# Shaping a nanobody against a carrier domain

A leucine juts from a helix of the target, a carrier domain-containing protein from Chitinophaga, and several side chains of the starting nanobody gather around it. Nothing here draws on binding measurements: every structure and every effect is a prediction.

Target sequence: MIDTQKFLQEFKEQYVDGEATGMTMDSEFKKFPSWDSLTAISLLAEIKYRYNVDIEEDELNGCSRVADVYHLIEKKIAHA

Starting nanobody: EVQLVESGGGLVQPGGSLRLSCAASGRTFDVLLMGWYRQAPGKGRELVAGIITKHGIAGYADSVKGRFTISRDNAKNTLYLQMNSLRPEDTAVYYCAFVEYVWVGGRRHRHFYWGQGTLVTVSS

Co-folded model of the target and the binder:
């Protein structure tokens, strides 16, 4: 039920301007410039704000692609 | 122009508690995060806890979730870190940080304001 275009845009906004250029759902998000602990915490806080889903840092570390995070959120919404 | 002054560090035994305070003065405009970083000997600074000001939601590193709580007192312009169930691995210099967006060359960049740090030693 989550709009993938909106999700991708929200994901990219956690990065410094211009450093997430070209990111897609298939991108390895941890390999983009400005990925750091601040980006990670900011992303998890945005997910909590938008979807009311709590994701642990180790769960995020288990994701490699943007789509993995999308599917993790969907899974948590389905089991809430 | 922003000044951040930490206090509350010290020596504590494993399992103990400490409460860190960060008094802020000066003006900020477009703050992204008010938070706590730490730096253990021989390591880089890592973000421990932060309040994302856009929506007021706190985020924590997994290593401290359930043990540390970040909070703020807007009336006193003070940021707190309550640290419980402390472990030797928590030994570090703890820094209060405000992260602000600034515009340089038409692009938004992060600018960090740091305190001087307060040492926390967890040892028996």
């Amino acid at each position: 039920m989550i709009d993938t275009q909106k999700f991708l845009q929200e994901f990219k906004e956690q990065y410094v301007d211009g450093e997430a250029t070209g990111m897609t759902m298939d991108s390895e998000f941890k390999k983009f410039p400005s990925w750091d602990s601040l980006t990670a915490i900011s992303l998890l806080a945005e997910i909590k704000y938008r979807y009311n889903v709590d994701i642990e840092e180790d769960e995020l570390n288990g994701c490699s692609r943007v789509a993995d995070v999308y599917h993790l959120i969907e899974k948590k919404i389905a089991h809430a | 122009e922003v000044q951040l002054v930490e206090s509350g560090g010290g020596l504590v035994q494993p399992g103990g508690s400490l409460r860190l305070s960060c008094a802020a003065s000066g003006r900020t405009f477009d703050v992204l995060l008010m938070g706590w970083y730490r730096q253990a000997p021989g390591k880089g600074r890592e973000l421990v806890a932060g309040i994302i000001t856009k929506h007021g939601i706190a985020g924590y590193a997994d290593s401290v979730k359930g043990r540390f709580t970040i909070s703020r007192d807007n009336a006193k312009n003070t940021l707190y870190l309550q640290m419980n169930s402390l472990r030797p691995e928590d030994t570090a210099v703890y820094y209060c940080a405000f992260v602000e967006y600034v515009w340089v060359g038409g692009r938004r960049h992060r600018h960090f304001y740091w305190g001087q740090g307060t040492l926390v030693t967890v040892s028996s």

Numbering is sequential along each chain, with no antibody scheme. Each step mutates the binder and is compared with the parent sequence, the best design so far.

## 1. I57S and R110L

In the binder, Ile57 of CDR2 rests against the target's Ala45, Lys48 and Tyr49. Arg110 of CDR3 touches target Val16 and Leu38, forms a salt bridge with Asp36 and hydrogen-bonds to Thr39. What do serine and leucine do in their places?

The predicted effect is negative, and no reliable binding arrangement emerges. Either lost packing or lost polar bonds could be responsible.

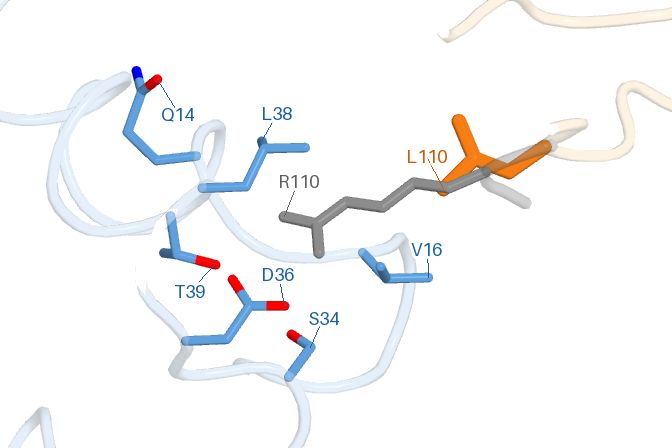
R110L, laid onto the parent's pose near Asp36, Leu38 and Thr39, with the old side chain gray, the new one orange and target residues blue. The close-ups each come from a single predicted structure, whose polar contacts are dashed; the text counts only contacts that most of the models share.

## 2. R110H

Can histidine take over Arg110's bonds to the target's Asp36 and Thr39?

The variant comes out behind in the prediction, with its placement uncertain. Shorter and mostly uncharged, histidine probably cannot reproduce the salt bridge.

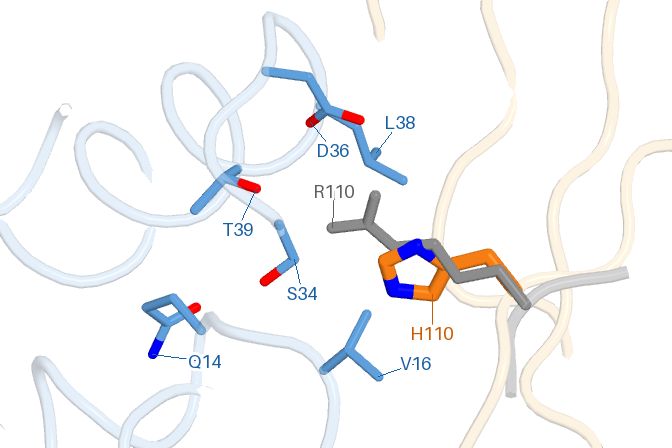
R110H near target Asp36, Leu38 and Thr39.

## 3. V99A

Val99 in CDR3 touches the target's Leu38. What if it shrinks to alanine?

This is predicted to impair binding, and the complex cannot be modelled reliably. Removing two methyl groups may leave a gap beside the leucine.

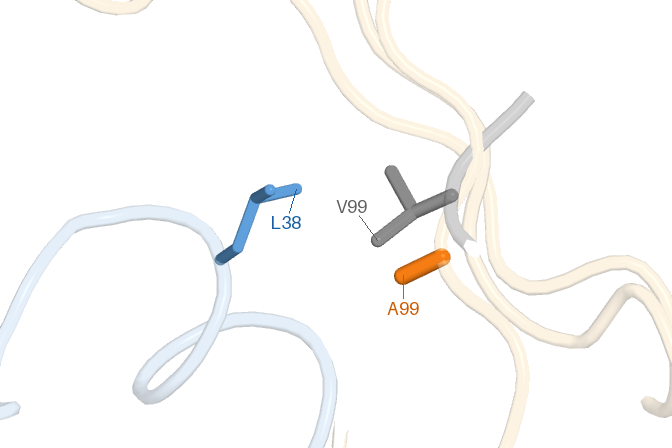
V99A beside target Leu38.

## 4. H55K

His55 in CDR2 lies against the target's Ala45 and Tyr49. How does lysine fare here?

It falls behind in the prediction, with no dependable docking. A flexible, charged chain may cover this patch less well than a ring.

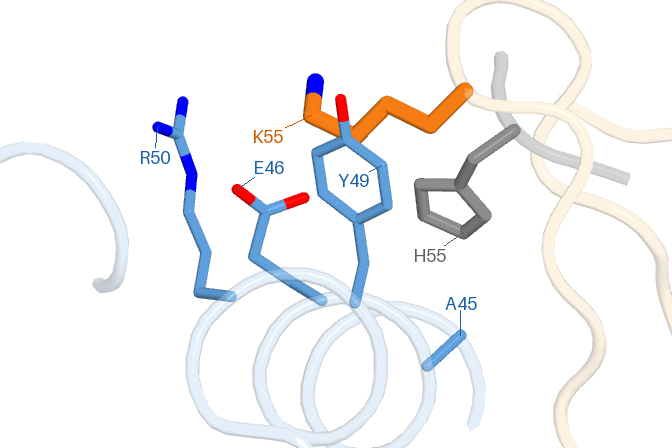
H55K near target Ala45 and Tyr49.

## 5. I52Q and G59F

In CDR2, Ile52 contacts the target's Ser42 and Ala45, while Gly59 grazes its Ile41. What follows from making the first polar and the second bulky?

The predicted effect is negative, and the binder's position becomes unclear. Glutamine may weaken nonpolar packing, or phenylalanine may crowd the helix.

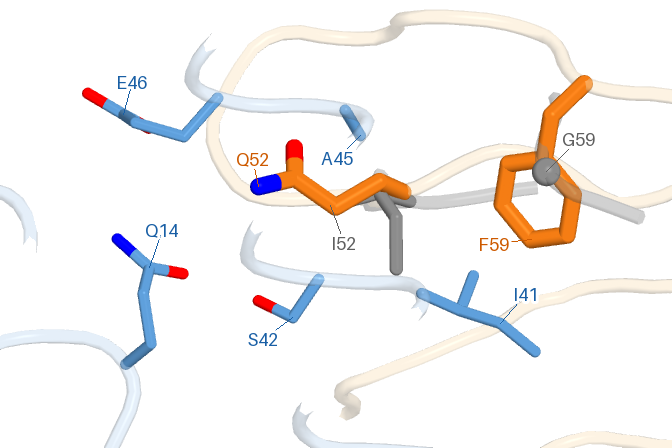
I52Q and G59F near target Ile41, Ser42 and Ala45.

## 6. L33F

Leu33 in CDR1 meets the target's Leu38. What does an aromatic ring change?

The mutation is predicted to improve binding and joins the parent sequence. Phe33 keeps the contact, while the binder's Leu32 loses its own. The broader ring plausibly covers Leu38 better.

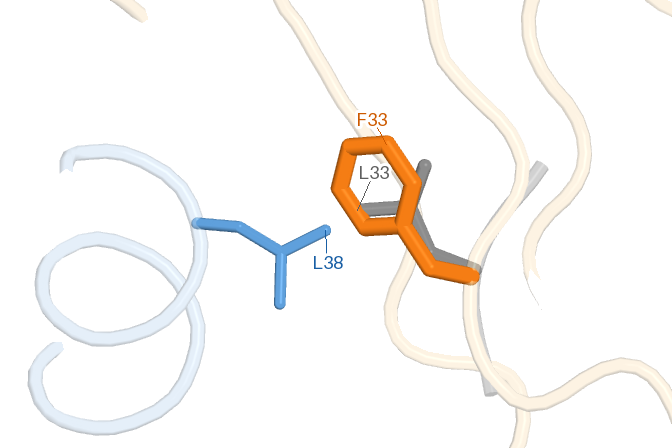
L33F beside target Leu38.

## 7. W103F

Trp103 in CDR3 only brushes the target's Asp17. Does ring size matter here?

The predicted effect is neutral, so the parent sequence stays. Phenylalanine makes the same faint contact, suggesting that this position contributes little.

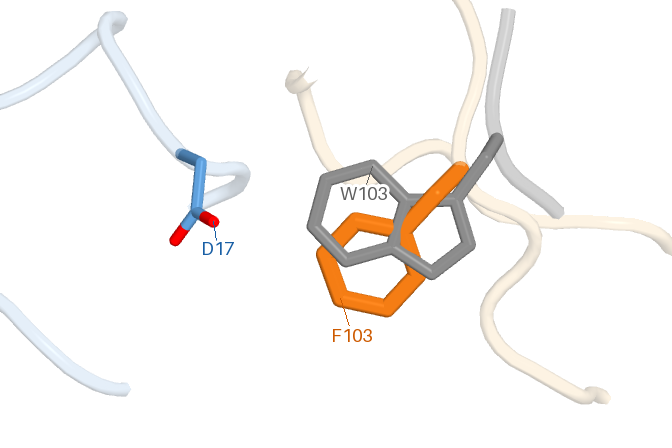
W103F near target Asp17.

## 8. F29S and R108K

Phe29 in CDR1 has no lasting target contact, while Arg108 in CDR3 leans on the target's Asp17 and forms a salt bridge with it. What happens with serine and lysine?

The pair comes out far ahead in the prediction, and both are kept. Ser29 stays off the interface. Lys108 trades the salt bridge for contact with target Val16 and a hydrogen bond to the Glu13 backbone. That may seat the loop better, though this step cannot divide the credit.

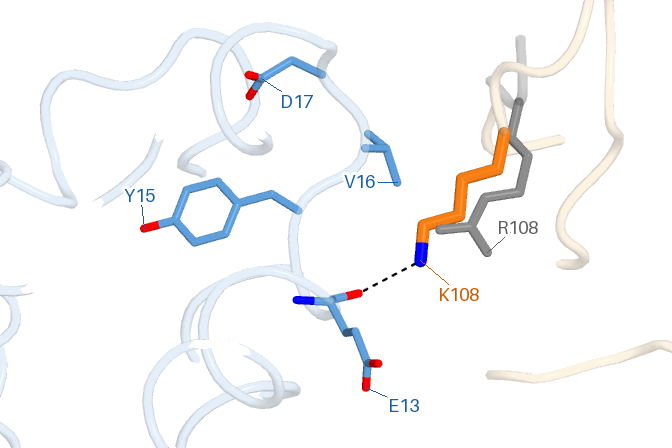
R108K near target Glu13, Val16 and Asp17.

## 9. G59N and Y101W

Gly59 skims the target's Ile41, and Tyr101 in CDR3 rests on its Val16. What comes of enlarging both?

The predicted effect is strongly negative. Asn59 gains contact with Ile41, but Trp101 and Lys108 both lose Val16, and the framework's Asp62 loses a backbone bond to target Glu57. Either mutation may have shifted the binder.

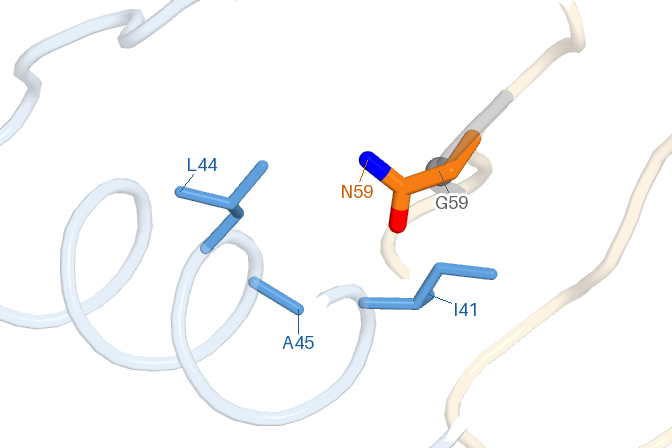
G59N near target Ile41 and Ala45.

## 10. K108R

Lys108 engages the target's Glu13 backbone and Val16. What if arginine returns while Ser29 stays?

The reversal is predicted to impair binding. Arg108 makes only glancing contacts with target Glu13, Tyr15, Val16 and Asp17. Lysine therefore earns some credit for step 8, perhaps because its compact tip fits the backbone better.

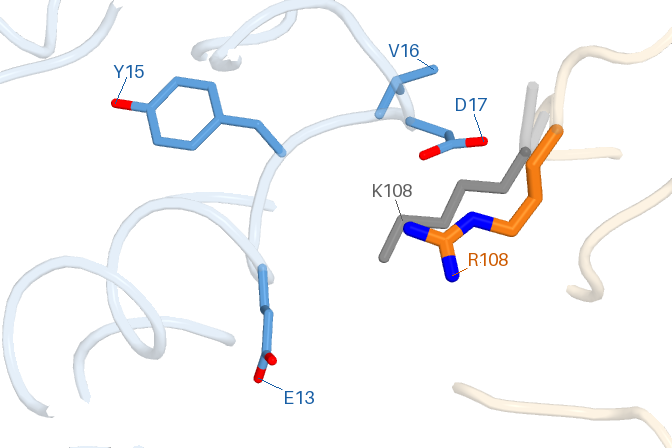
K108R near target Glu13, Tyr15, Val16 and Asp17.

## 11. F33I and I52Y

Phe33 covers the target's Leu38, and Ile52 meets its Ser42 and Ala45. How do isoleucine and tyrosine compare?

They finish far behind in the prediction. Both retain those contacts, and Tyr52 adds a hydrogen bond to target Glu46, while Arg110 loses Val16. The contacts alone do not explain so large a drop.

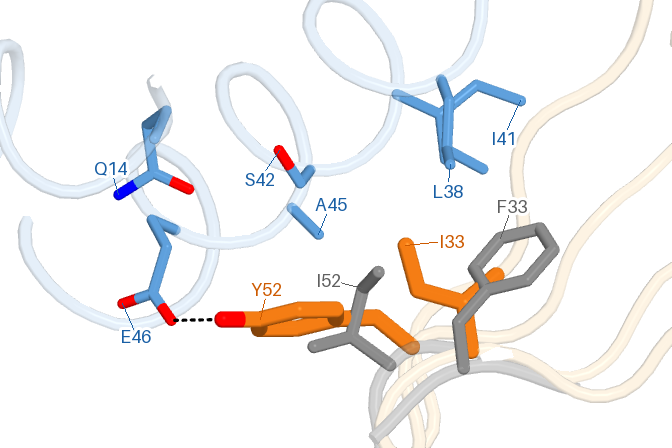
I52Y and F33I near target Leu38, Ser42, Ala45 and Glu46.

## 12. I52L and R110V

Ile52 sits by the target's Ser42 and Ala45, and Arg110 bonds to its Asp36 and Thr39. What do leucine and valine offer?

They are predicted to impair binding severely, and no trustworthy complex appears. Valine cannot make arginine's polar bonds, a likely cause, though Leu52 may contribute.

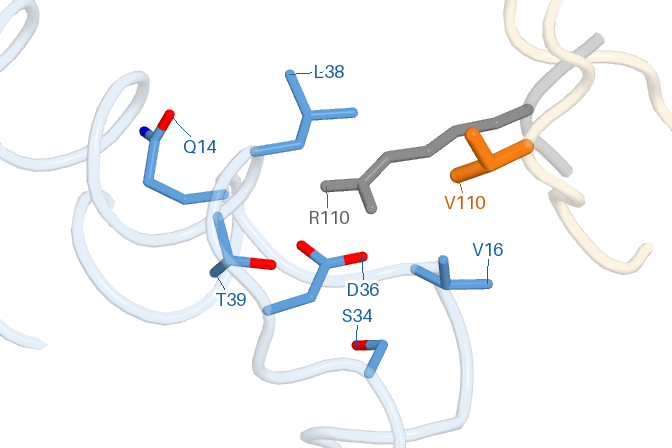
R110V near target Asp36, Leu38 and Thr39.

## 13. F33L and R110N

Phe33 and Arg110 both touch the target's Leu38. What if the first reverts to leucine and the second becomes a polar asparagine?

The predicted effect is strongly negative, with the docking unresolved. The reversal undoes step 6, and neutral asparagine cannot form a salt bridge to target Asp36, so both probably cost something.

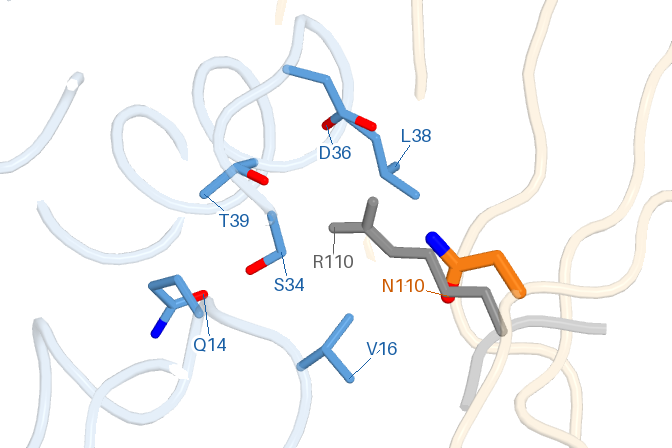
R110N near target Asp36, Leu38 and Thr39.

## 14. F33I and K54Y

Phe33 lies on the target's Leu38. Lys54 in CDR2 forms a salt bridge with target Glu46 but sits near the like-charged Arg50. How does an isoleucine and tyrosine pairing do here?

It comes out behind in the prediction. Ile33 still touches Leu38, and Tyr54 contacts and hydrogen-bonds to Glu46. Relief from repulsion may not repay the lost ring and salt bridge.

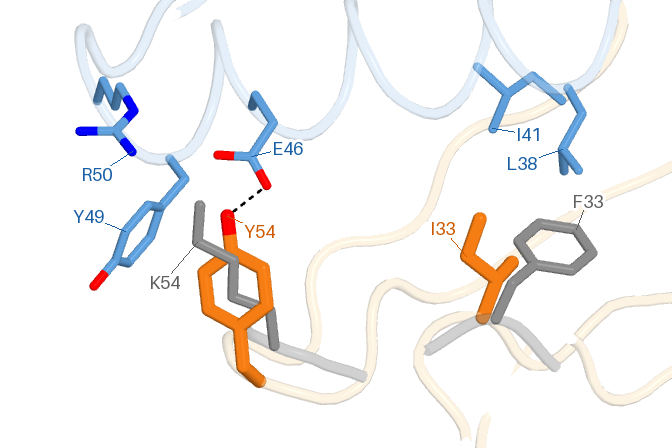
K54Y and F33I near target Leu38, Glu46 and Arg50.

## 15. K108M

Lys108 touches the target's Val16 and bonds to its Glu13 backbone. Does an uncharged chain of similar length serve?

Methionine is predicted to impair binding greatly. It gives up both contacts and settles against target Asp17. Together with step 10, this suggests that lysine's amino tip matters.

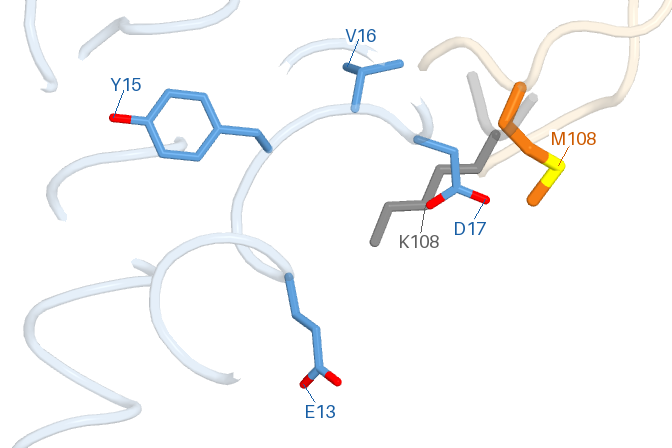
K108M near target Glu13, Val16 and Asp17.

## 16. L32H and R107I

Leu32 in CDR1 now has no stable target contact, and Arg107 in CDR3 just skims the target's Gly18 and Thr21. What do histidine and isoleucine bring?

The predicted effect is positive, and both enter the parent sequence. His32 stays clear of the target. Ile107 rests against target Asp17, which also gains a backbone-to-backbone hydrogen bond with Lys108 and a hydrogen bond with the binder's His109. The loop may fit more closely, but neither mutation is tested alone.

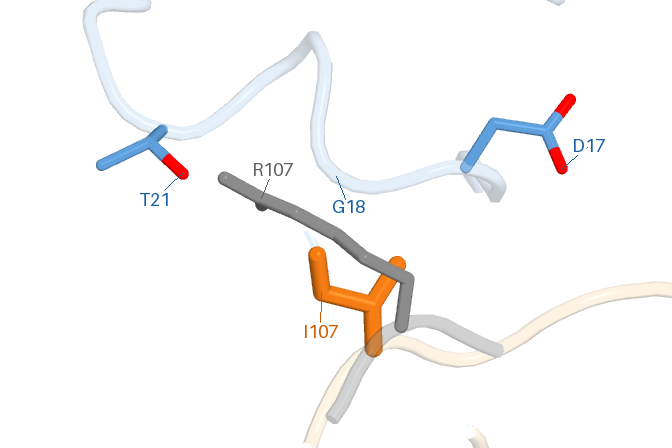
R107I near target Asp17, Gly18 and Thr21.

## 17. I52F

Ile52 now contacts only the target's Ser42. What does phenylalanine do there?

It comes out ahead in the prediction and is kept. Phe52 reaches target Leu38, Ile41, Ser42 and Ala45, and Phe33 gains Ile41. The rings appear to form one nonpolar patch. The tyrosine of step 11 carried a hydroxyl and came with F33I, so its result need not argue against a ring.

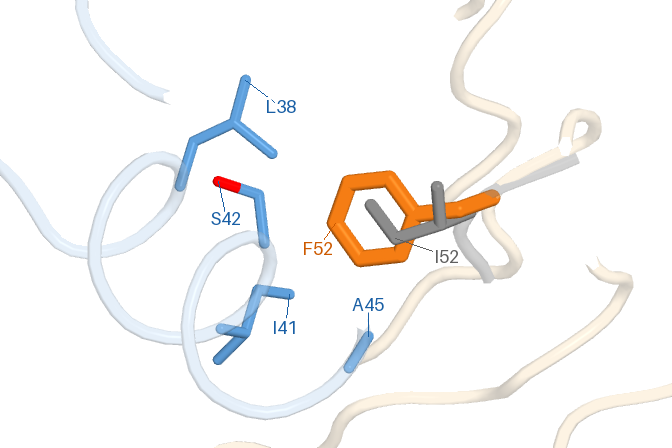
I52F near target Leu38, Ile41, Ser42 and Ala45.

## What this target wants

The best design carries F29S, L32H, L33F, I52F, R107I and R108K. It comes out far ahead of the start in the prediction, with a confidently modelled interface.

Final nanobody: EVQLVESGGGLVQPGGSLRLSCAASGRTSDVHFMGWYRQAPGKGRELVAGIFTKHGIAGYADSVKGRFTISRDNAKNTLYLQMNSLRPEDTAVYYCAFVEYVWVGGIKHRHFYWGQGTLVTVSS

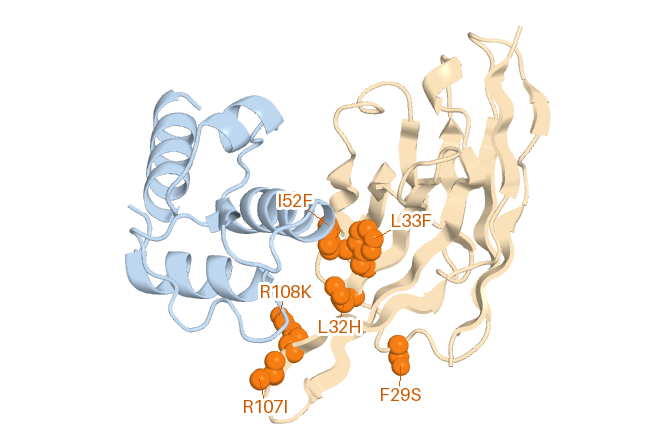
The final complex, with the target pale blue, the binder pale orange and side chains that differ from the start as orange spheres.

The predictions favor nonpolar cover for the target's Leu38 and Ile41, supplied by the binder's Phe33, Phe52 and framework Leu47. His55 and Ile57 extend the packing to target Ala45 and Tyr49.

Around that core they favor precisely placed polar groups: Arg110 for target Asp36 and Thr39, and Lys108 for the Glu13 backbone. The best design also keeps salt bridges from Lys54 to target Glu46 and from Lys65 to Glu56, with Tyr101 on target Val16 and Ile107 and His109 on Asp17.

The predictions disfavor replacing Arg110 or Lys108, shrinking Val99 and putting lysine at 55. Smaller residues at 33 and larger ones at 59 also warrant caution, though these are tried only in pairs.